Side-chain swaps in an antibody Fv against a DUF3253 protein

A methionine on a helix of the target, the DUF3253 domain-containing protein of Fulvivirga sedimenti, sat between the heavy and light chains of the starting antibody Fv and was touched by both. All structures and outcomes here were predicted computationally, and none was tested in the laboratory.

Target sequence: MIAADQIKSAILAMGKRKGLNSPFPLSDVAKELDPVNWEELMEPVNLVAEVLIMQGYIKKEGDFIALMVGKEKYP

Starting Fv: VH: EVKLVESGGGLGQPGGSLRLSCATSGFKFSLYVLNWARQPPGKALEWLGFIFDLLGDSTTEYSASVKGRFTISRDNSQGILYLQMNTLRAEDSATYYCARISSLRFDYWGQGTSVTVSS VL: DVLMTQTPLSLPVSLGDQASISCRFSQSPEDDGFNDYREWYLQKSGQSPKLLIYKISNRASGVPDRFSGSGSGTDFTLKISRVEAEDLGVYYCFQRYRAQFTFGGGTKLEIK

The two are predicted to dock like this:
């Protein structure tokens, strides 16, 4: 069972690697965390992503996300 | 049936404390972002903060108006959301609502509990 | 911080009238088209708020098609094509920008 903090870290790390102008789907995060059972991770990944959006760390349009401006240096 | 019921409102003193509760039922409490908002008499709604707790990891955010004075917490085993209000001020007088977020939208609200802080 | 102005504060109507309610920000909080969480809520007397419109123009489940939302730039608008008695109450616009959750000041839709 993957902890919410691991999911948060994976989303933010992928955003840092991609940069502000390279949006990515949340399924890429799920696949990185568990390539075999990633579909089962989509619900918790989406929930953690929603919290990160509410906190202002990431932005979402449709199925794609990216870091918010000024969050490229998330610890 | 999704249900949220606030309680614990009443009369408070400036500088004092109150603790509000929100009893929930009809949904898996741990899977949702839970929020507090308030509405002073005859005035607009104001969001106060949220809590999200997944597998022991807890995340909170607060509005600037209450940060440092109010604390949101939850008891996942009982499905209860709490608001601890410290350092009460007259401007904290309002009806307090708990609300659930699903898909980044408030979809269910409680009926509210009234707080009056005497001046 | 984003300041939100909702107009009008009171909107007296006759049943069957068209109604229009507007919200304006001091500046656009969305720089690139992501995170557009402009919403409308209705609070009927003695009730909790209920979602009507999300992402500017999408009707929530069960909301009649006489409700429509639109917006661009710093403005967004709710329109009711034919007001019915069940539509009376206080309308709130809402926006989230980063960790800032802001309701508008409200518009009371009431009978003349």
């Amino acid at each position: 069972m993957i902890a919410a903090d691991q999911i948060k870290s994976a989303i933010l790390a992928m955003g840092k690697r991609k940069g502000l102008n390279s949006p990515f789907p949340l399924s890429d995060v799920a696949k990185e965390l568990d390539p075999v059972n990633w579909e089962e991770l989509m619900e918790p990944v989406n929930l953690v992503a929603e919290v990160l959006i509410m906190q202002g760390y990431i932005k979402k349009e449709g199925d794609f996300i990216a870091l918010m401006v000024g969050k490229e240096k998330y610890p | 049936e999704v249900k949220l019921v606030e309680s614990g409102g009443g009369l408070g003193q400036p500088g004092g404390s109150l603790r509000l509760s929100c009893a929930t039922s009809g949904f898996k409490f741990s899977l949702y972002v839970l929020n507090w908002a308030r509405q002073p008499p005859g005035k607009a709604l104001e969001w106060l903060g949220f809590i999200f707790d997944l597998l022991g990891d807890s995340t909170t955010e607060y509005s600037a108006s209450v940060k440092g004075r109010f604390t949101i917490s939850r008891d996942n085993s009982q499905g209860i959301l709490y608001l601890q209000m410290n350092t009460l001020r007259a401007e904290d007088s309002a009806t307090y609502y708990c609300a659930r977020i699903s898909s980044l939208r408030f979809d269910y609200w409680g009926q509210g509990t009234s707080v009056t802080v005497s001046s | 911080d984003v300041l939100m102005t909702q107009t009008p504060l009171s909107l007296p109507v006759s049943l069957g009238d068209q109604a229009s309610i507007s919200c304006r920000f001091s500046q656009s909080p969305e720089d690139d088209g992501f995170n557009d969480y402009r919403e409308w809520y209705l609070q009927k007397s003695g009730q909790s708020p209920k979602l009507l419109i999300y992402k500017i123009s999408n009707r929530a489940s069960g909301v009649p098609d006489r409700f429509s939302g639109s917006g661009s730039g710093t403005d967004f608008t709710l329109k009711i094509s034919r007001v019915e008695a069940e539509d009376l109450g206080v309308y709130y616009c809402f926006q989230r920008y980063r960790a800032q959750f802001t309701f508008g000041g409200g518009t009371k839709l009431e009978i003349k």

Numbering is sequential along each chain. Binder residues are marked heavy or light, and unmarked residues belong to the target. Each step was compared with the current lead, the best design so far, and its swaps were carried forward only where stated.

The first step combined light Phe34 to Leu in CDR-L1 with light Arg98 to Tyr in CDR-L3. The phenylalanine had touched Pro23 and the Lys59 to Glu61 strand, while the arginine met Gly56 and Met68 and hydrogen-bonded to the Val69 backbone, near the like-charged Lys71. Predicted affinity fell. The variant could not be placed reliably, so contacts offered no explanation.

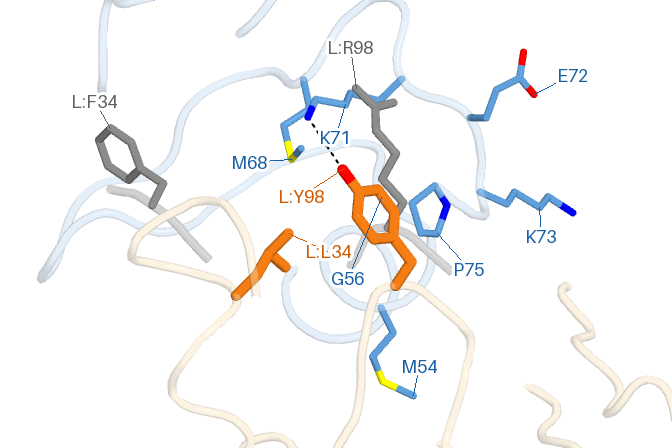
Light Arg98 to Tyr and light Phe34 to Leu near Gly56, Met68 and Lys71, with old side chains gray, new ones orange and target residues blue. These views use one predicted model apiece and draw its polar contacts as dashes; a bond that most other predictions lack is treated as absent in the text.

The second step paired light Arg98 to Glu with heavy Leu104 to Trp in CDR-H3, where the leucine had rested against Glu50, Ile53 and Met54. This was a far poorer predicted binder, with no dependable binding geometry. Crowding by the indole or the charge reversal could have been responsible.

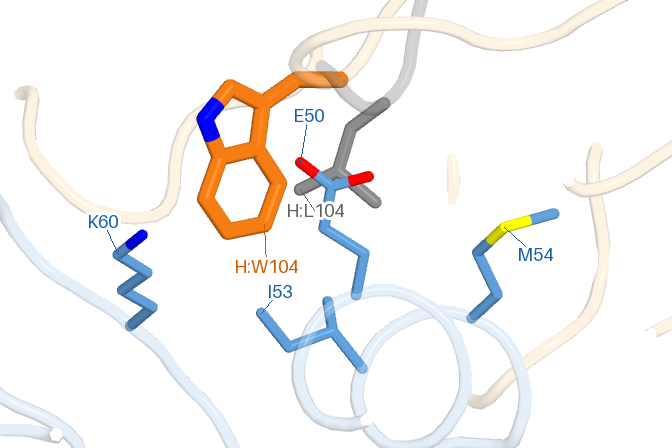
Heavy Leu104 to Trp, overlaid on the earlier pose, with Glu50, Ile53 and Met54.

Light Arg96 to Asn changed a CDR-L3 residue that had contacted Ile53 and Met54 and bonded to the Ile53 backbone. The swap was predicted to be neutral. Asparagine bonded to the Met54 backbone instead and light Asn35 reached Ile53, apparently an even trade.

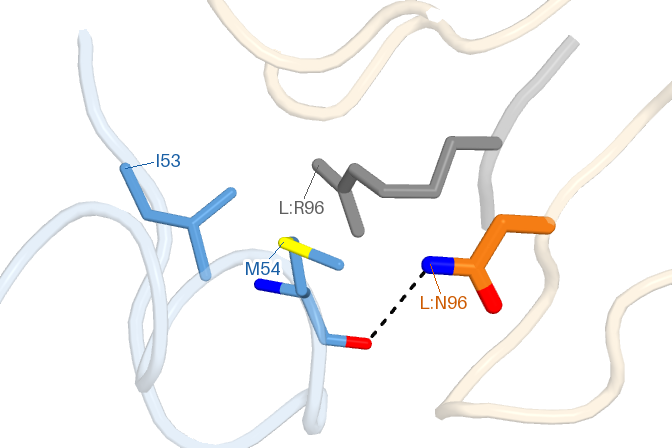
Light Arg96 to Asn beside Ile53 and Met54.

In CDR-H2, heavy Asp57 to Ser replaced a residue that had touched Ala4 and bonded to the backbone of Ala4 and Asp5. Predicted affinity rose, and the variant became the current lead. Serine hydrogen-bonded to Asp5, and its neutral hydroxyl probably suited that acidic neighbor better than another carboxylate had.

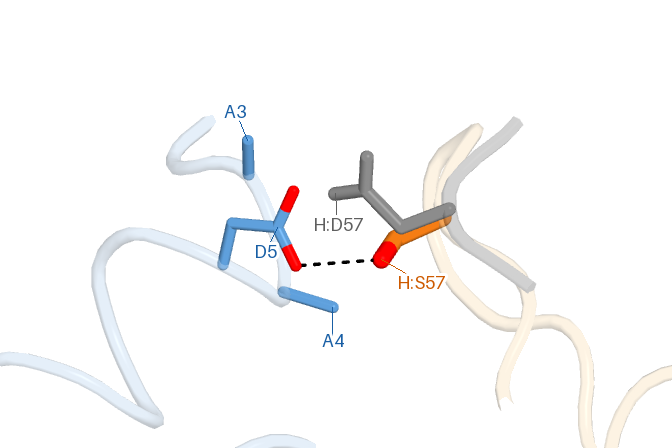
Heavy Asp57 to Ser beside Ala3, Ala4 and Asp5.

Light Arg98 to Leu removed the arginine lying along Gly56, Met68 and Val69. The variant underperformed in silico. Leucine reached only Gly56, suggesting that the Met68 contact and the bond to the Val69 backbone had been useful.

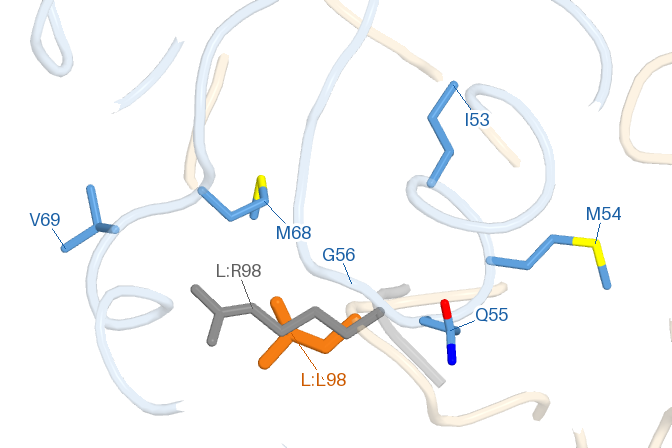
Light Arg98 to Leu with Gly56, Met68 and Val69.

Heavy Phe50 to Thr and light Tyr37 to Trp altered two aromatics, the first covering Val51 and Met54 and the second Ile53. The pair was predicted to be strongly deleterious, and no trustworthy pose emerged. Threonine may have left the hydrophobic helix face uncovered, or tryptophan may not have fitted.

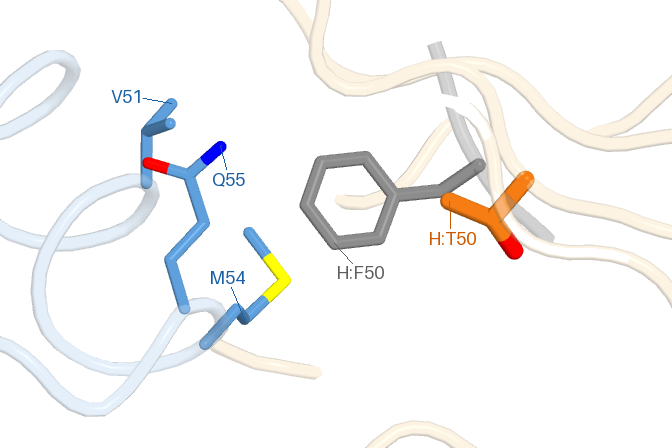
Heavy Phe50 to Thr with Val51, Met54 and Gln55.

Light Asp31 to Arg reversed a CDR-L1 charge that had only grazed Lys59 and Met68. Predicted affinity was essentially unchanged. Arginine brushed Lys59 and Val69 while light Asp32 gained contact with Met68, and the position seemed too peripheral for its charge to matter.

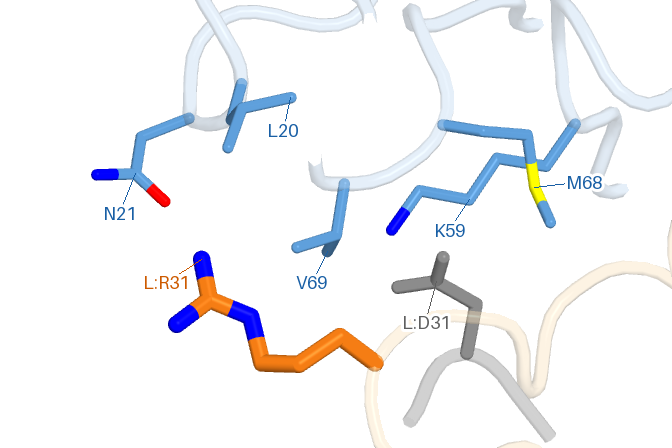
Light Asp31 to Arg near Lys59, Met68 and Val69.

Heavy Leu54 to Ile and heavy Leu55 to Thr changed adjacent CDR-H2 leucines, one against Ala4 and Pro44, the other against Met1. The result was a poorer predicted binder. Those contacts persisted and threonine added a bond to the Ala4 backbone, although light Ala99 lost Gln55. The contacts did not clearly explain the decline.

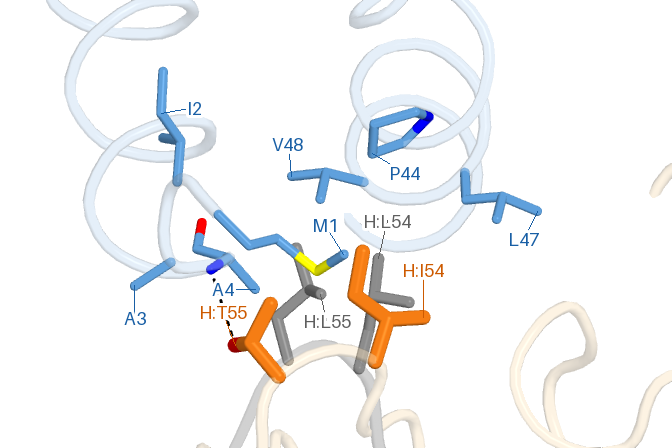
Heavy Leu54 to Ile and heavy Leu55 to Thr with Met1, Ala4 and Pro44.

The ninth step joined heavy Ser103 to Tyr, light Glu30 to Asp and light Phe34 to Ile. The serine had skimmed Glu50 and the glutamate Val69, whereas the phenylalanine lay across Lys59, Lys60 and Glu61. Predicted affinity fell. Tyrosine stayed marginal and aspartate met Met68, but isoleucine made no lasting contact, so lost packing on the strand was a plausible cause.

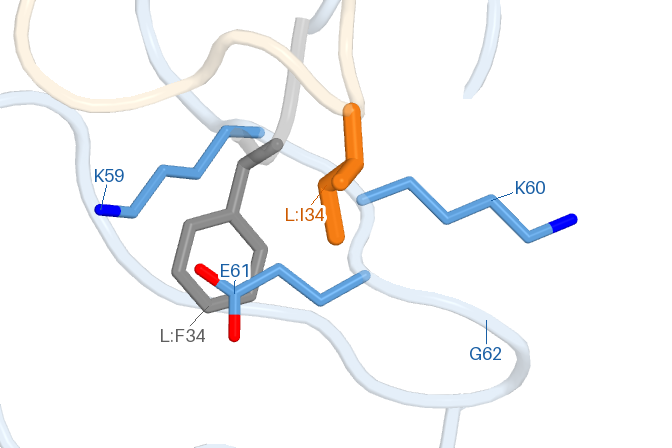
Light Phe34 to Ile near Lys59, Lys60 and Glu61.

Next came heavy Leu54 to Phe with light Ala99 to Gly, where the leucine had touched Ala4 and Pro44 and the alanine Gln55. The variant outperformed the current lead in silico and replaced it. Phenylalanine spread over Pro44, Leu47 and Val48, while glycine hardly met the target. New backbone hydrogen bonds linked heavy Leu55 with Ala4 and light Asp32 with Lys59. The ring probably covered the hydrophobic patch more fully, though neither swap was tested alone.

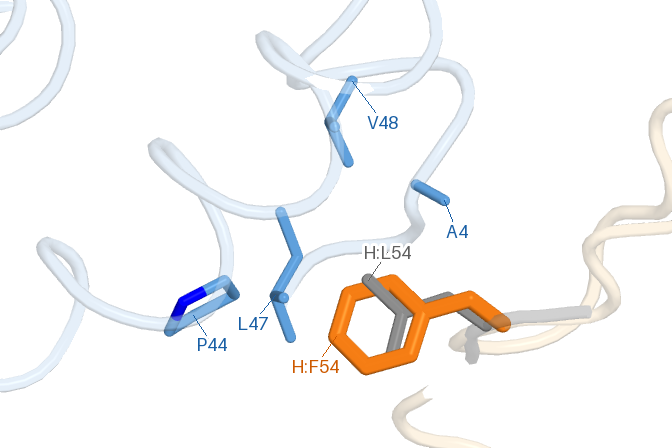
Heavy Leu54 to Phe with Ala4, Pro44, Leu47 and Val48.

Heavy Leu55 to Phe and heavy Leu104 to Arg exchanged one leucine lying on Ala3 and Ala4 and another on Glu50, Ile53 and Met54. Predicted affinity fell sharply. Phenylalanine moved to Met1, giving up the Ala4 backbone bond, and arginine formed a salt bridge with Glu50 but left Met54. The ion pair apparently could not repay those losses.

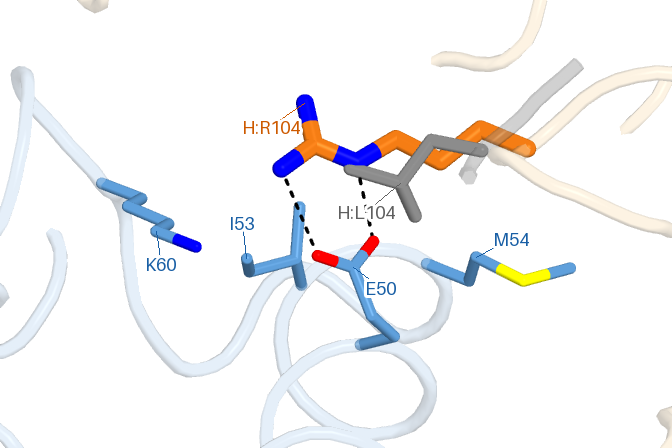
Heavy Leu104 to Arg with Glu50, Ile53 and Met54.

Light Phe101 to Leu shrank a CDR-L3 side chain pressed against Met54. This swap was predicted to be deleterious. Leucine scarcely reached the methionine, and light Asp32 lost its hold on Lys59 and Met68. Aromatic rings pack well against methionine sulfur, which may explain the preference.

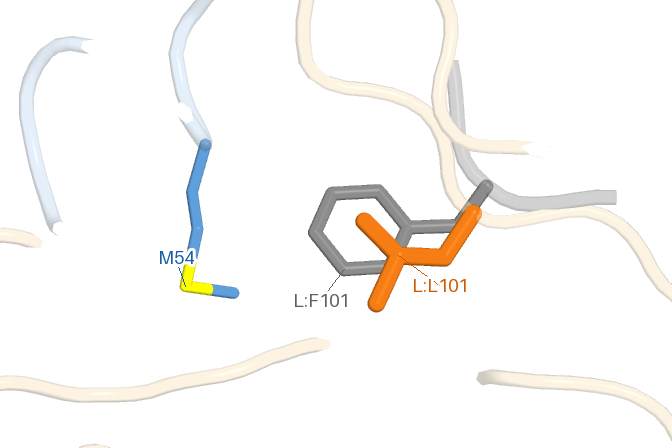
Light Phe101 to Leu beside Met54.

The thirteenth step combined light Phe34 to Tyr, light Tyr37 to Phe and light Arg96 to Tyr, at residues then touching Lys59, Ile53 and Met54, respectively. It gave a poorer predicted binder. Light Tyr34 only grazed Met68, light Phe37 kept Ile53, and light Tyr96 bonded to the Met54 backbone. The Fv shifted, gaining CDR-H1 contacts but pulling heavy Phe50 off Val51 and heavy Phe54 off Pro44 and Leu47, probably a costly exchange.

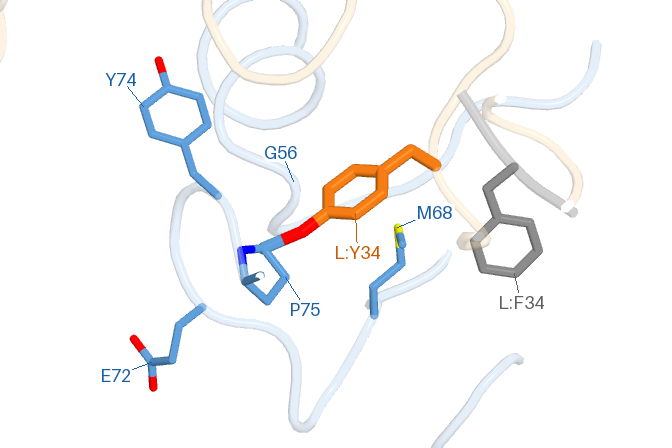
Light Phe34 to Tyr near Gly56 and Met68, with the old binder overlaid on the new pose.

Heavy Leu104 to Arg was then tried with light Arg96 to Val and light Arg98 to Lys. The leucine had covered Glu50, Ile53 and Met54, light Arg96 had touched Met54, and light Arg98 had held Met68 and Val69. The combination underperformed in silico. Heavy Arg104 paired with Glu50 but sat near the positive Lys60, and valine and lysine made only glancing contacts. Repulsion, thinner packing and the missing Val69 bond could all have contributed.

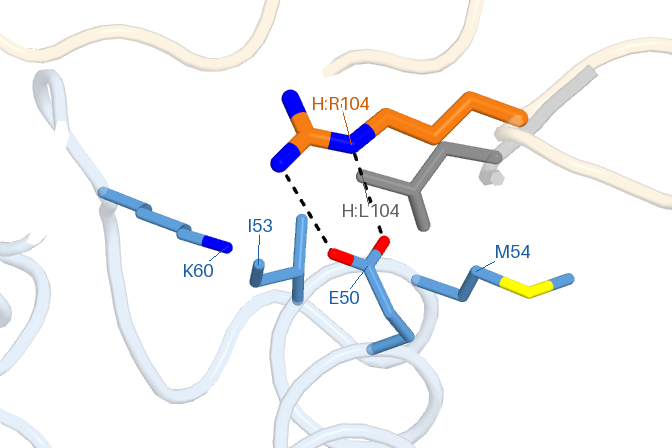
Heavy Leu104 to Arg with Glu50, Met54 and Lys60.

Heavy Leu31 to Lys, in CDR-H1, accompanied light Arg96 to Ile. The leucine had just brushed Leu47, and the arginine had leaned on Met54. Together the swaps were predicted to be beneficial, and both were kept. Lysine formed a salt bridge with Glu43, while isoleucine made little contact with Met54. Turning an underused leucine into a charge partner was a likely source of the gain, although it was not isolated.

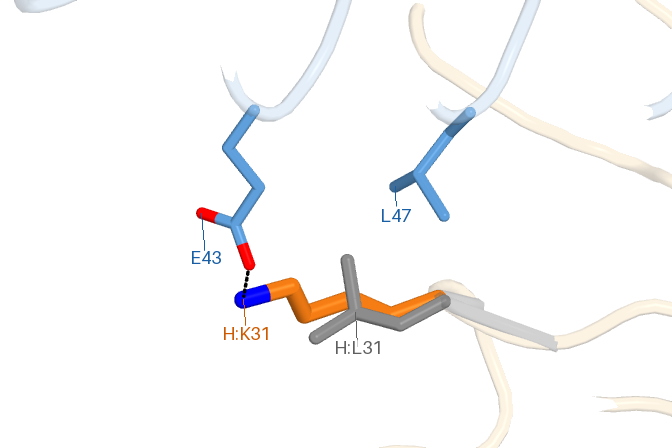
Heavy Leu31 to Lys with Glu43 and Leu47.

The sixteenth step comprised heavy Leu34 to Met, heavy Phe52 to Leu and heavy Ile101 to Thr. The leucine had made no consistent target contact, the phenylalanine had covered Leu47 and Val51, and the isoleucine had met Met54. Predicted affinity rose, and all three entered the current lead. The new residues had the same partners as the old, leaving the gain unexplained by contacts.

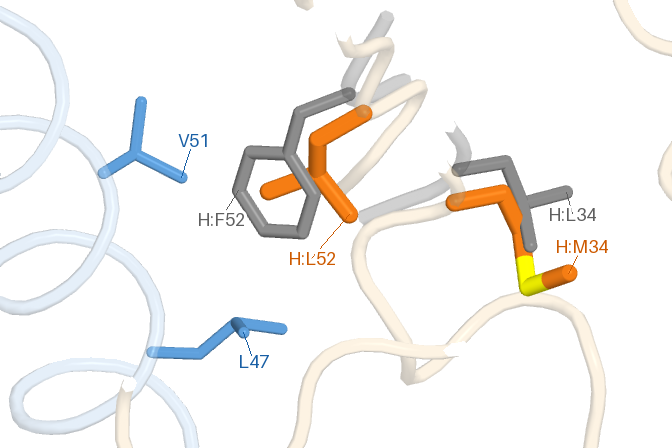
Heavy Phe52 to Leu and heavy Leu34 to Met, shown with Leu47 and Val51.

Heavy Leu52 to Gly and heavy Leu55 to Phe replaced the leucine on Leu47 and Val51 and the one on Ala3 and Ala4. The variant was a poorer predicted binder. Glycine held no contact, phenylalanine touched Ala4 and Pro44 without the backbone bond, and heavy Phe54 traded Pro44 and Val48 for Val51. The loop may have rearranged around the gap left by glycine.

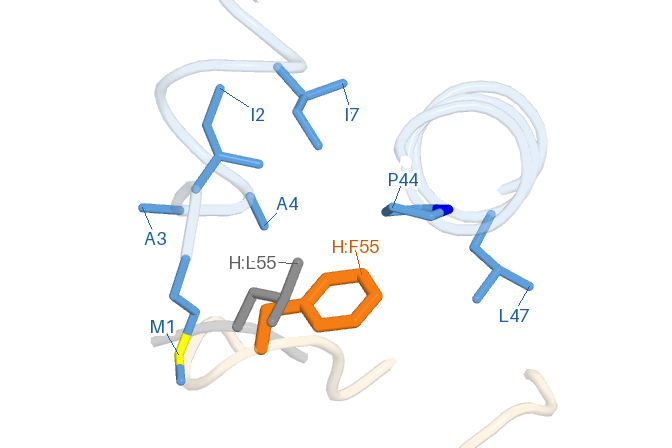
Heavy Leu55 to Phe with Ala3, Ala4 and Pro44.

Heavy Thr101 to Arg and light Gly99 to Leu enlarged one residue touching Met54 and another skirting Met54, Gln55 and Gly56. Predicted affinity fell steeply, and the complex could not be modelled with confidence. There was probably too little room around Met54 for one or both side chains.

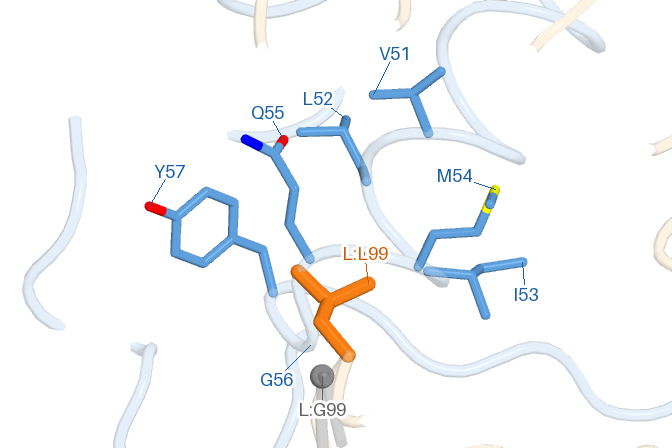
Light Gly99 to Leu, overlaid on the earlier pose, with Met54, Gln55 and Gly56.

The best design came from the sixteenth step and was a far better predicted binder than the start, with a confidently modelled interface. It carried heavy Lys31, Met34, Leu52, Phe54, Ser57 and Thr101, together with light Ile96 and Gly99.

Final Fv: VH: EVKLVESGGGLGQPGGSLRLSCATSGFKFSKYVMNWARQPPGKALEWLGFILDFLGSSTTEYSASVKGRFTISRDNSQGILYLQMNTLRAEDSATYYCARTSSLRFDYWGQGTSVTVSS VL: DVLMTQTPLSLPVSLGDQASISCRFSQSPEDDGFNDYREWYLQKSGQSPKLLIYKISNRASGVPDRFSGSGSGTDFTLKISRVEAEDLGVYYCFQIYRGQFTFGGGTKLEIK

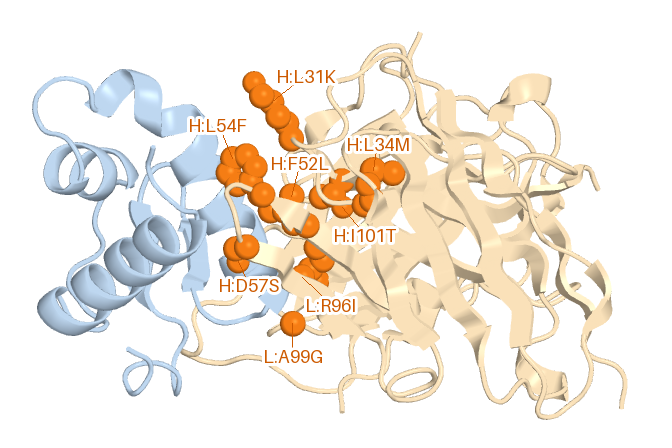
The final complex, with the target pale blue, the binder pale orange and side chains that differ from the start as orange spheres.

Overall, the predictions favored a snug, largely hydrophobic enclosure of the target's Val51, Ile53 and Met54. It was built from aromatics at heavy 50, light 37 and light 101, leucine at heavy 104, and compact residues at heavy 33, heavy 101 and light 99. Along the same helix, they favored leucine at heavy 52 and phenylalanine at heavy 54 over the patch from Pro44 to Val51, with heavy Leu55 holding Ala4 nearby. At the rim, the preferred residues were polar and matched to a partner: heavy Lys31 for Glu43, an uncharged heavy Ser57 for Asp5, and light Arg98 for the Val69 backbone. Light 31 and light 96 tolerated some change.

Single swaps argued against leucine at light 98 or light 101. With less certainty, because the swaps came in groups, the predictions also disfavored bulky or charged newcomers around Met54, a small residue at heavy 50, glycine at heavy 52, and replacement of heavy Leu55 or light Phe34. A salt bridge accompanied a predicted gain where it used a nearly idle position, but not where it displaced hydrophobic packing on Met54.